The target is the DUF536 domain-containing protein from Enterococcus mundtii.

Target sequence: MEKPKKNIEVTRFLNTAIRDGVLNPQAIGQESLSRLRLHILIKEQSLTINLKAPNLSDNVFQRISRQLDVVKKFSQQTASITAENIQLSAKQIDQKIERLTEKDRELNEQIREIKSEVKKLSSRTANPDEYNKATTKLNNANKELSNNRNNIYSHRAMKLVLKEQERQQTKSVRRESVDQSPRRQSVSQVTSEPRQSVAQKLSTPIFST

Starting binder: SKEELLADFRKGLVEILIYAEKNGLSNEDIKKKVINAINKYKAYSGGDPEVVKILDKYTEEVEKIFSQ

Predicted complex (target, then binder):
């Protein structure tokens, strides 16, 4: 970076994404996601204000309006991504869901065993230390189950977002190739994936508003 | 003007982000600086209801962004 500002990487990433109409948040890394989202927020507000400027030419108005639409899509897209999900492909998300689902089964079995232990202890004369120990194990296992289920729901939500992005990408490719769109070589984005295309040109209801 | 104050605020947020990148600030530190800037600009506005409403929306969004 010739400039002394280190924030140029996120700013450049966002400016390129706005130009291309496509965001791939998996290319930017977890530590930068919150900064990216804040940049998107600031950009959205700036564009909203700029549209209200007096005496905009039609060309300037249309350019700002297109940029604002793109930035709103990026805002929705990034709001649905968790830290863990930014690094995963759809296959890796499926594998993670499968492992978490097996853990759910194991936790449910453990909880059934602990509940049986608590029931035995409550039906006997007082074993307060053993009863308290068993009840504590039950509470901890229930907390672990709840956390594991939240992880399953989060990964399922991310999988839906990726599927919708893929669906919109297919529509966008069809639309771009239809006409006379300039010969953007390389853009043949026939999903060559050199672009991490899951984030391309999404106008997805999944991350709307 | 209200518009000039809010433009200055947005510039201040960009400067916080540049500072954070240059100095390797944690997301927690970035959030603190942003919230402090929001409160500072509410005060600069003299509590103007329209400015406060806009800045409260920023607080909501910042909390969402940094609570993941």
């Amino acid at each position: 970076m010739e400039k002394p500002k280190k924030n140029i990487e996120v700013t450049r990433f966002l400016n390129t994404a706005i130009r291309d109409g496509v965001l791939n948040p998996q290319a930017i890394g977890q530590e930068s996601l919150s900064r990216l989202r804040l940049h998107i927020l600031i950009k959205e507000q700036s564009l909203t204000i700029n549209l209200k400027a007096p005496n905009l030419s039609d060309n300037v108005f249309q350019r700002i309006s297109r940029q604002l639409d793109v930035v709103k899509k990026f805002s929705q897209q990034t709001a649905s991504i968790t830290a863990e999900n930014i690094q995963l492909s759809a296959k890796q998300i499926d594998q993670k869901i499968e492992r978490l689902t097996e853990k759910d089964r194991e936790l449910n079995e453990q909880i059934r065993e602990i509940k049986s232990e608590v029931k035995k202890l409550s039906s006997r004369t007082a074993n307060p230390d053993e009863y308290n120990k068993a009840t504590t194990k039950l509470n901890n296992a229930n907390k672990e189950l709840s956390n594991n289920r939240n992880n399953i729901y989060s990964h399922r939500a991310m999988k839906l977002v990726l599927k919708e992005q893929e669906r919109q990408q297919t529509k966008s490719v069809r639309r771009e190739s239809v006409d006379q769109s300039p010969r953007r070589q390389s853009v043949s984005q026939v999903t060559s994936e050199p672009r991490q295309s899951v984030a391309q040109k999404l106008s997805t209801p999944i991350f709307s508003t | 003007s209200k518009e000039e104050l809010l433009a200055d605020f947005r510039k201040g947020l960009v400067e916080i982000l540049i500072y954070a990148e240059k100095n390797g600030l944690s997301n927690e530190d970035i959030k603190k600086k942003v919230i402090n800037a929001i409160n500072k600009y509410k005060a600069y506005s003299g509590g103007d209801p329209e400015v406060v409403k806009i800045l409260d929306k920023y607080t909501e969004e910042v909390e969402k962004i940094f609570s993941q």

All structures and outcomes here are computed rather than measured, with binding predicted from how a model rates the interface.

The first trial changes the binder at K11->E, I18->E and I65->V. K11 has no steady partner, I18 touches target N7, and I65 lies against target S34 and R37, with a backbone hydrogen bond to S34. The variant ranks far worse, so the starting binder remains the working design. V65 keeps those contacts, but the pose shifts, binder L17 loses target R35, and E18 sits near target E9. Repulsion between these glutamates may contribute in this pose.

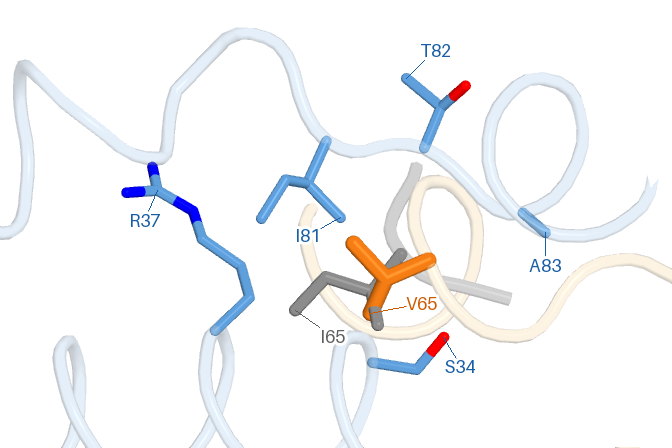
I65->V beside target S34, R37 and I81, with the old side chain gray, the new one orange and target residues blue. Each close-up shows one of several predicted models, with close polar atoms joined by dashes; the discussion ignores those that don't recur across predictions.

Trial 2 combines E21->S, V34->N and E61->Y. Binder E21 touches target K6 and forms a salt bridge with R35, binder V34 grazes target L38, and E61 rests on target L41. The calculation strongly disfavors the set and cannot place the binder reliably. Serine cannot supply the salt bridge, which is one plausible cost.

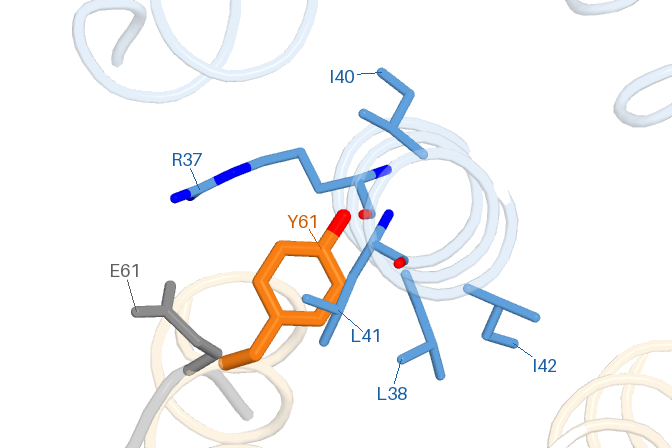
E61->Y with target R37, L38 and L41.

In trial 3 the changes are V14->Y, L17->E and Y58->I. V14 meets target I42, L17 sits among target R35, L38 and H39, and Y58 covers target L41 and Q45. By the model, this variant is far less likely to bind, and its placement is uncertain. A carboxylate beside L38 could be costly to bury, though the altered shapes at 14 and 58 may matter as much.

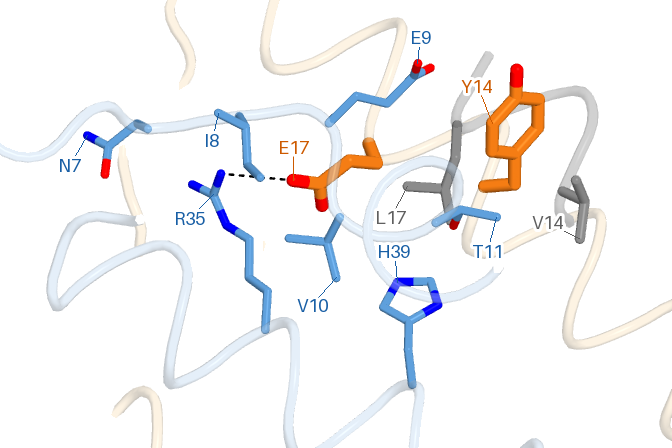
L17->E and V14->Y near target N7, R35 and H39.

Trial 4 makes L17->V, Y58->D and F66->Y. L17 and Y58 reach the target stretch from R35 to Q45, while F66 leans on target S34 and L38. The combination is predicted to be very damaging, with no dependable pose. Shortening the leucine and trading a ring for a small acid probably strips away nonpolar contact.

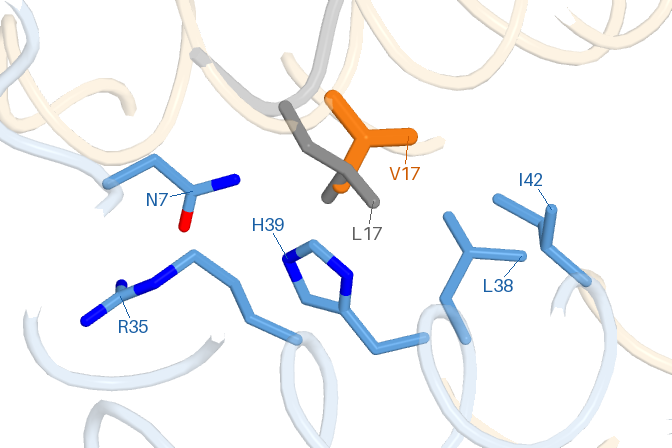
L17->V with target R35, L38 and H39.

Next come N27->K and Q68->A, in trial 5. N27 only brushes target E31 and S34, and the terminal Q68 hydrogen-bonds to target R37. The pair is far inferior by the score, and the model settles on no clear complex. Alanine cannot make a side-chain hydrogen bond, but such modest contacts hardly explain so large a drop.

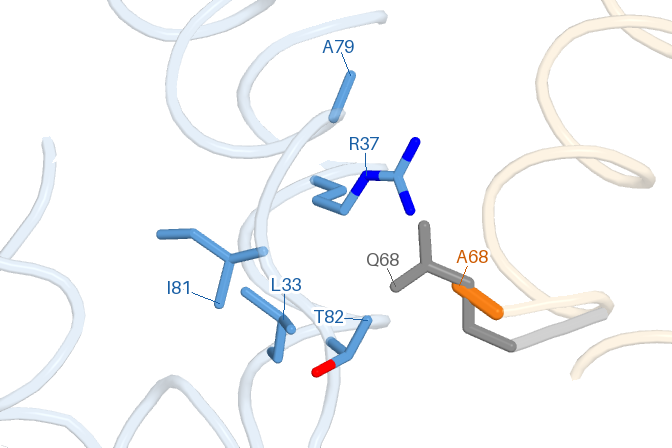
Q68->A near target R37, I81 and T82.

Trial 6 pairs I18->V, at the contact with target N7, with F66->L, at the contact with target S34 and L38. It ranks worse and is set aside. The binder adopts a different pose, in which V18 just reaches target T11 and L66 keeps L38 but loses S34. The smaller side chains may fill the interface less well.

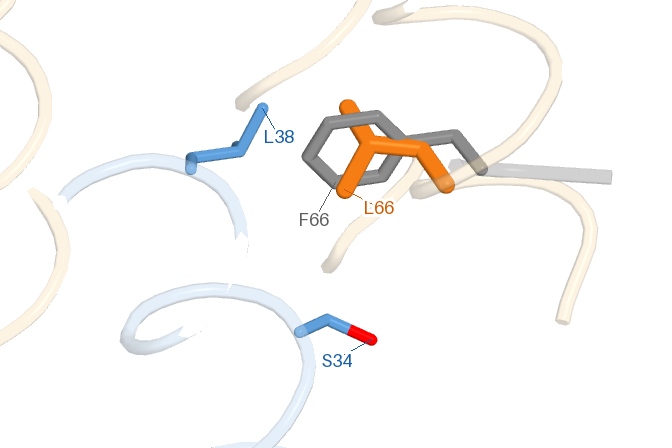
F66->L beside target S34 and L38.

Trial 7 brings V14->I, I18->E and K32->T. V14 touches target I42, I18 touches target N7, and K32 has no lasting target contact. The calculation favors this variant, and it becomes the working design. I14 and E18 keep the same partners in a shifted pose, while binder I65 gains target L41 and binder E21 loses its salt bridge to R35. The extra carbon of isoleucine may fit I42 more snugly, though no change is isolated. E18 also appeared in the first trial, so its effect seems to depend on the accompanying changes and the pose.

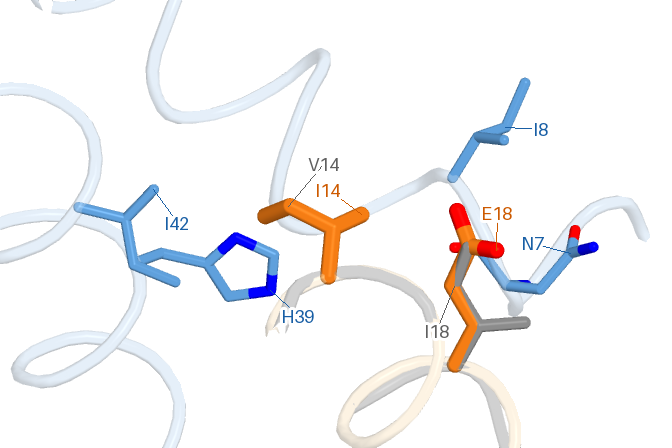
I18->E and V14->I with target N7, H39 and I42.

Trial 8 applies R10->K and F66->R to this new background. R10 lies along target I42, and F66 against target S34 and L38. The result ranks far worse, without a trustworthy pose. Lysine conserves the charge at 10, whereas arginine at 66 brings a new charge toward L38 and a target surface already carrying R35 and R37, making it the likelier culprit.

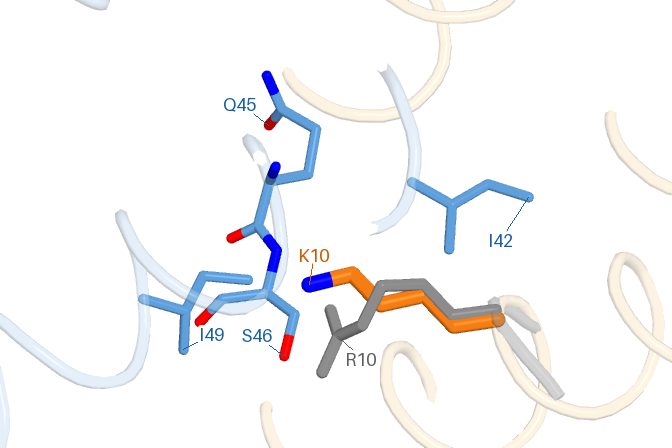
R10->K with target I42, Q45 and S46.

Trial 9 makes K42->N and I65->L. Binder K42 has no regular partner, while I65 touches target S34, R37 and L41 and makes a backbone hydrogen bond to S34. The variant is far superior by the score and takes over as the working design, carrying the changes from trial 7 with it.

N42 still makes no steady contact. L65 keeps S34, R37 and the hydrogen bond, and exchanges L41 for target L38 and I81. As the pose shifts, binder R10 gains target Q45, E21 recovers its salt bridge to R35, and Y58 leaves L41. Leucine branches farther from the backbone than isoleucine and suits a helix well, which may help it fit between L38 and I81. An indirect contribution from N42 remains possible.

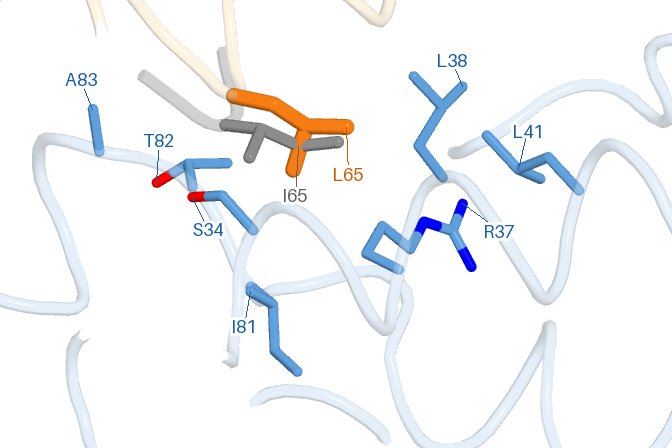
I65->L among target S34, R37, L38 and I81.

In trial 10, I54->L, Y58->Q and L65->D go in together. I54 skims target Q45, Y58 now spans target L38, I42 and Q45 with a hydrogen bond to Q45, and L65 occupies the site by target L38 and I81. The model finds binding far less likely and the arrangement unclear. Polar replacements at 58 and 65 probably leave these hydrophobic target residues poorly covered.

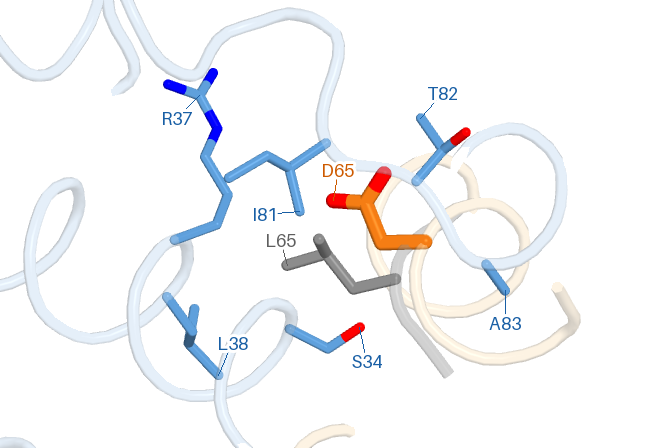
L65->D with target R37, L38 and I81.

Trial 11 introduces I14->L, E21->H and V62->I. I14 contacts target I42 and V62 contacts target L38. E21 now hydrogen-bonds to the backbone of target E9 and V10 while pairing with R35. The set is heavily disfavored, and no reliable complex emerges. Histidine lacks the carboxylate that serves this network, although the two aliphatic swaps could also disturb the fit.

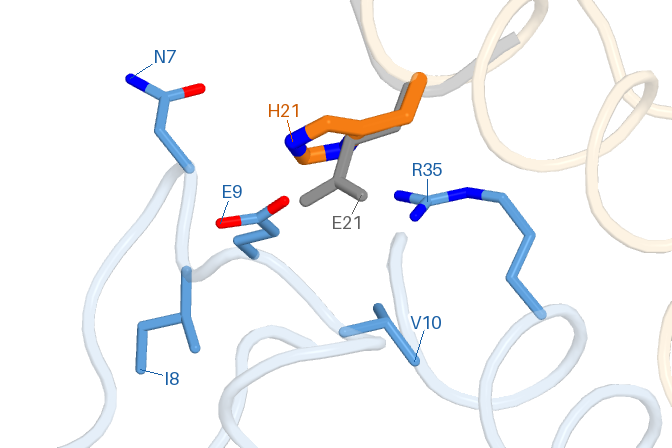
E21->H near target E9, V10 and R35.

Trial 12 couples Y58->N with L65->D, replacing the ring over target L38, I42 and Q45 and the leucine against target S34, R37, L38 and I81. It ranks far worse, with the binder's position unresolved. Aspartate might in principle pair with R37, but any such gain seems too small to offset losing both large side chains.

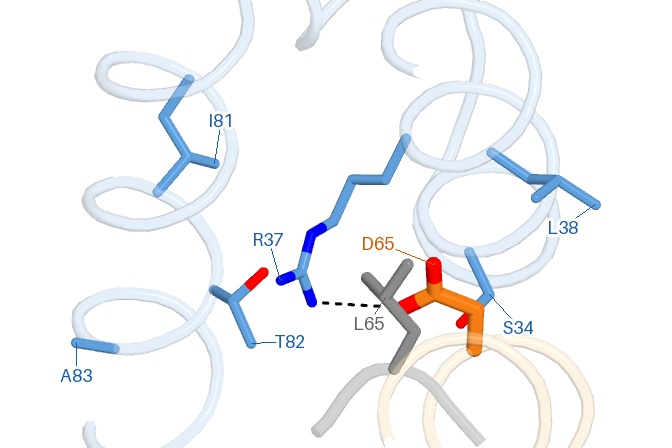
L65->D beside target S34, R37 and I81.

With trial 13 come E21->Y and E61->V. E21 bridges to target R35, and E61 now bridges to target R37 as well as touching L41. The prediction is severe damage and an ill-defined pose. Both target arginines lose their acidic partners, which added nonpolar surface apparently cannot replace.

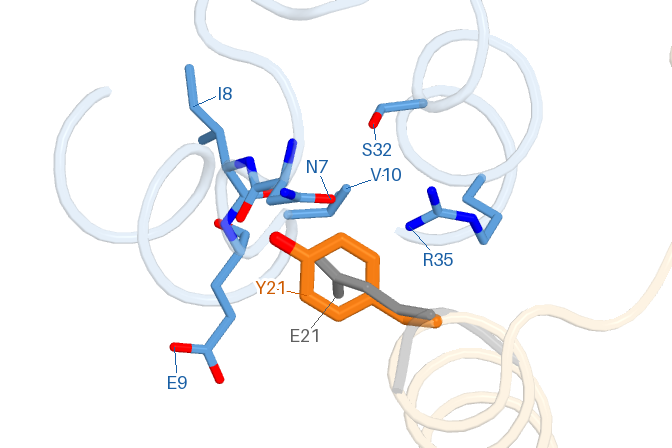
E21->Y with target E9, V10 and R35.

Trial 14 consists of R10->I, L17->E and E50->R. R10 runs along target I42, Q45 and S46, L17 meets target R35, L38 and H39, and E50 makes no consistent contact. By the score the variant is far inferior, and it cannot be docked with confidence. Isoleucine lacks arginine's reach, and glutamate at 17 may again sit badly beside L38, despite the nearby R35.

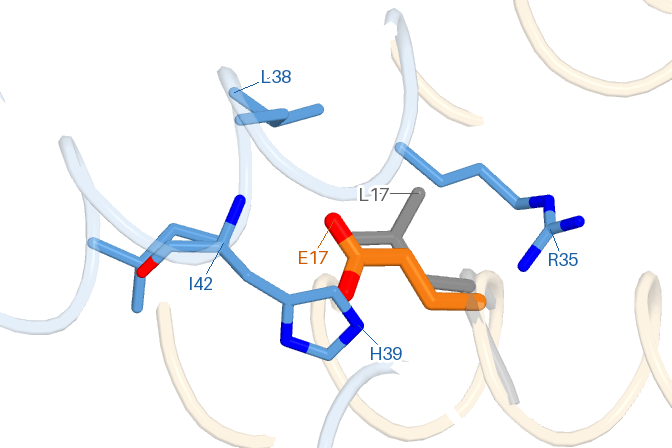
L17->E among target R35, L38 and H39.

Trial 15 alters the third helix with K57->Y, Y58->F and E60->D. Of these residues, only Y58 steadily engages the target, at L38, I42 and Q45. The calculation disfavors the variant by a wide margin and leaves its pose in doubt. Phenylalanine keeps the ring but lacks the hydroxyl for bonding to Q45. That loss may matter, as may aspartate's weaker preference for helices.

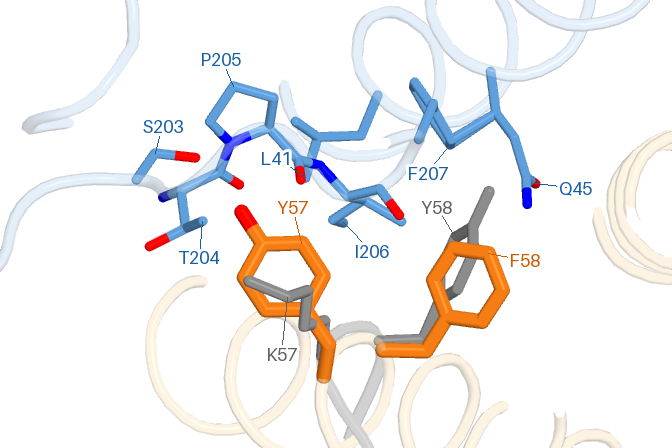
Y58->F and K57->Y near target L41, Q45 and F207.

In trial 16 the changes are L6->F, E61->A and F66->P. L6 lightly touches target Q45, E61 pairs with target R37, and F66 covers target S34, R35 and L38. Binding is far less likely, by the model, and no convincing pose appears. Alanine forfeits the salt bridge, and proline removes the aromatic ring and probably distorts the end of the helix.

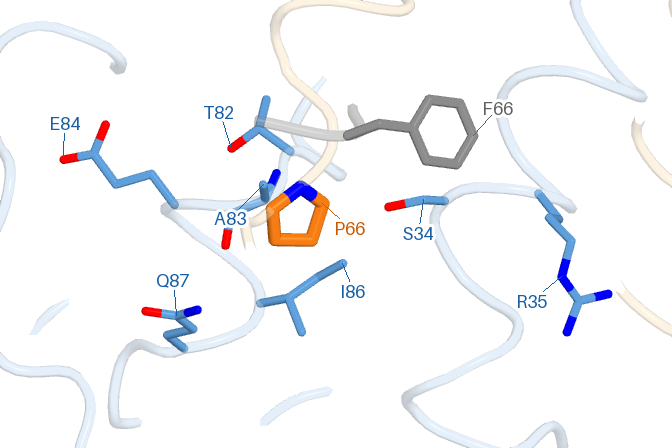
F66->P near target S34, R35 and A83.

Trial 17 makes E3->D, L13->F and L17->M. E3 has a marginal contact with target I49, L13 rests against target I42, and L17 against target R35, L38 and H39. The variant ranks far worse, and its binding mode is uncertain. Positions 13 and 17 both stay hydrophobic, so shape may matter here as well as chemistry.

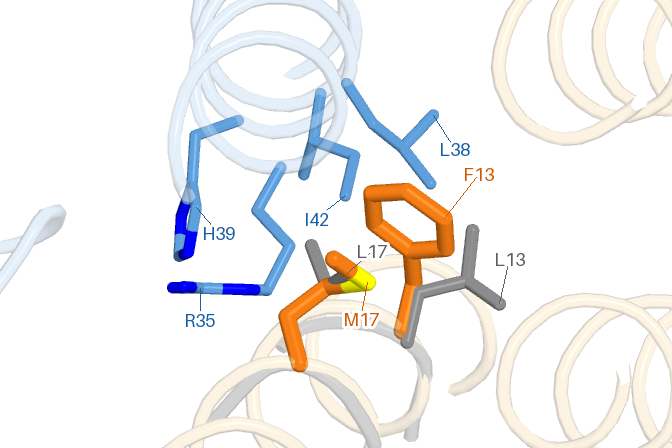
L17->M and L13->F with target L38, H39 and I42.

Trial 18 combines I14->V, L17->G and E21->T, at the contacts with target I42, with R35, L38 and H39, and with E9, V10 and R35, respectively. These changes are predicted to be highly damaging, and the model offers no firm placement. Valine was present at the start, so the stronger suspects are glycine, which leaves a gap and loosens the helix, and threonine, which cannot form the salt bridge.

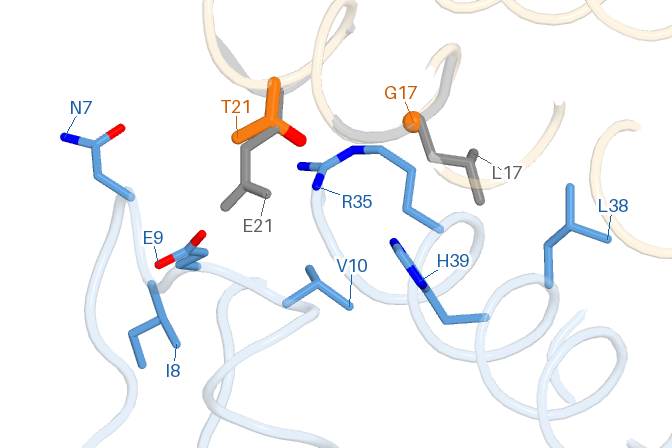
E21->T and L17->G near target E9, V10, R35 and L38.

The best design overall comes from trial 9 and carries V14->I, I18->E, K32->T, K42->N and I65->L. It ranks far better than the start, and its interface is predicted with confidence.

Final binder: SKEELLADFRKGLIEILEYAEKNGLSNEDIKTKVINAINKYNAYSGGDPEVVKILDKYTEEVEKLFSQ

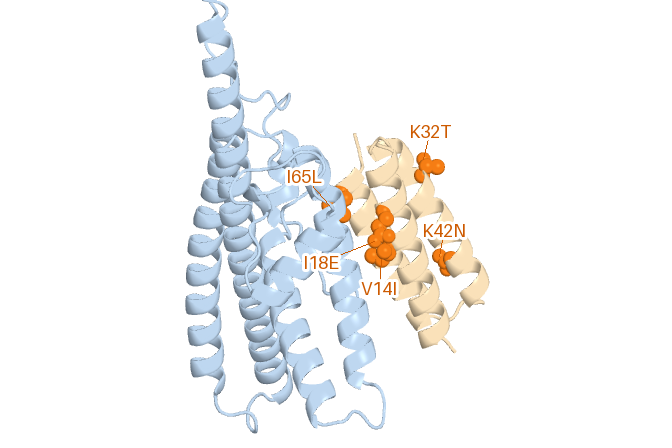
The final complex, with the target pale blue, the binder pale orange and side chains that differ from the start as orange spheres.

The predictions favor a binder whose first and third helices cover the target helix from S34 to S46 with well-fitted hydrophobic side chains. Binder L13 and I14 meet target I42, while L17, V62, L65 and F66 surround target L38, with L65 also reaching I81. Tyrosine at 58 offers both a ring for L38 and I42 and a hydrogen bond to Q45, and the long R10 extends the contact to target S46.

Around this core, the favored design places acids at 21 and 61 to pair with target R35 and R37, with E21 also bonding to the backbone of target E9 and V10. Binder E18 hydrogen-bonds to target T11, and K64 makes a backbone hydrogen bond to target A83.

The calculations argue against charged or smaller residues at 17, 58, 65 and 66, against losing the acids at 21 and 61, and against glycine or proline in the contacting helices. Even conservative swaps deserve caution. Because every trial combines changes, these preferences for individual positions remain inferences.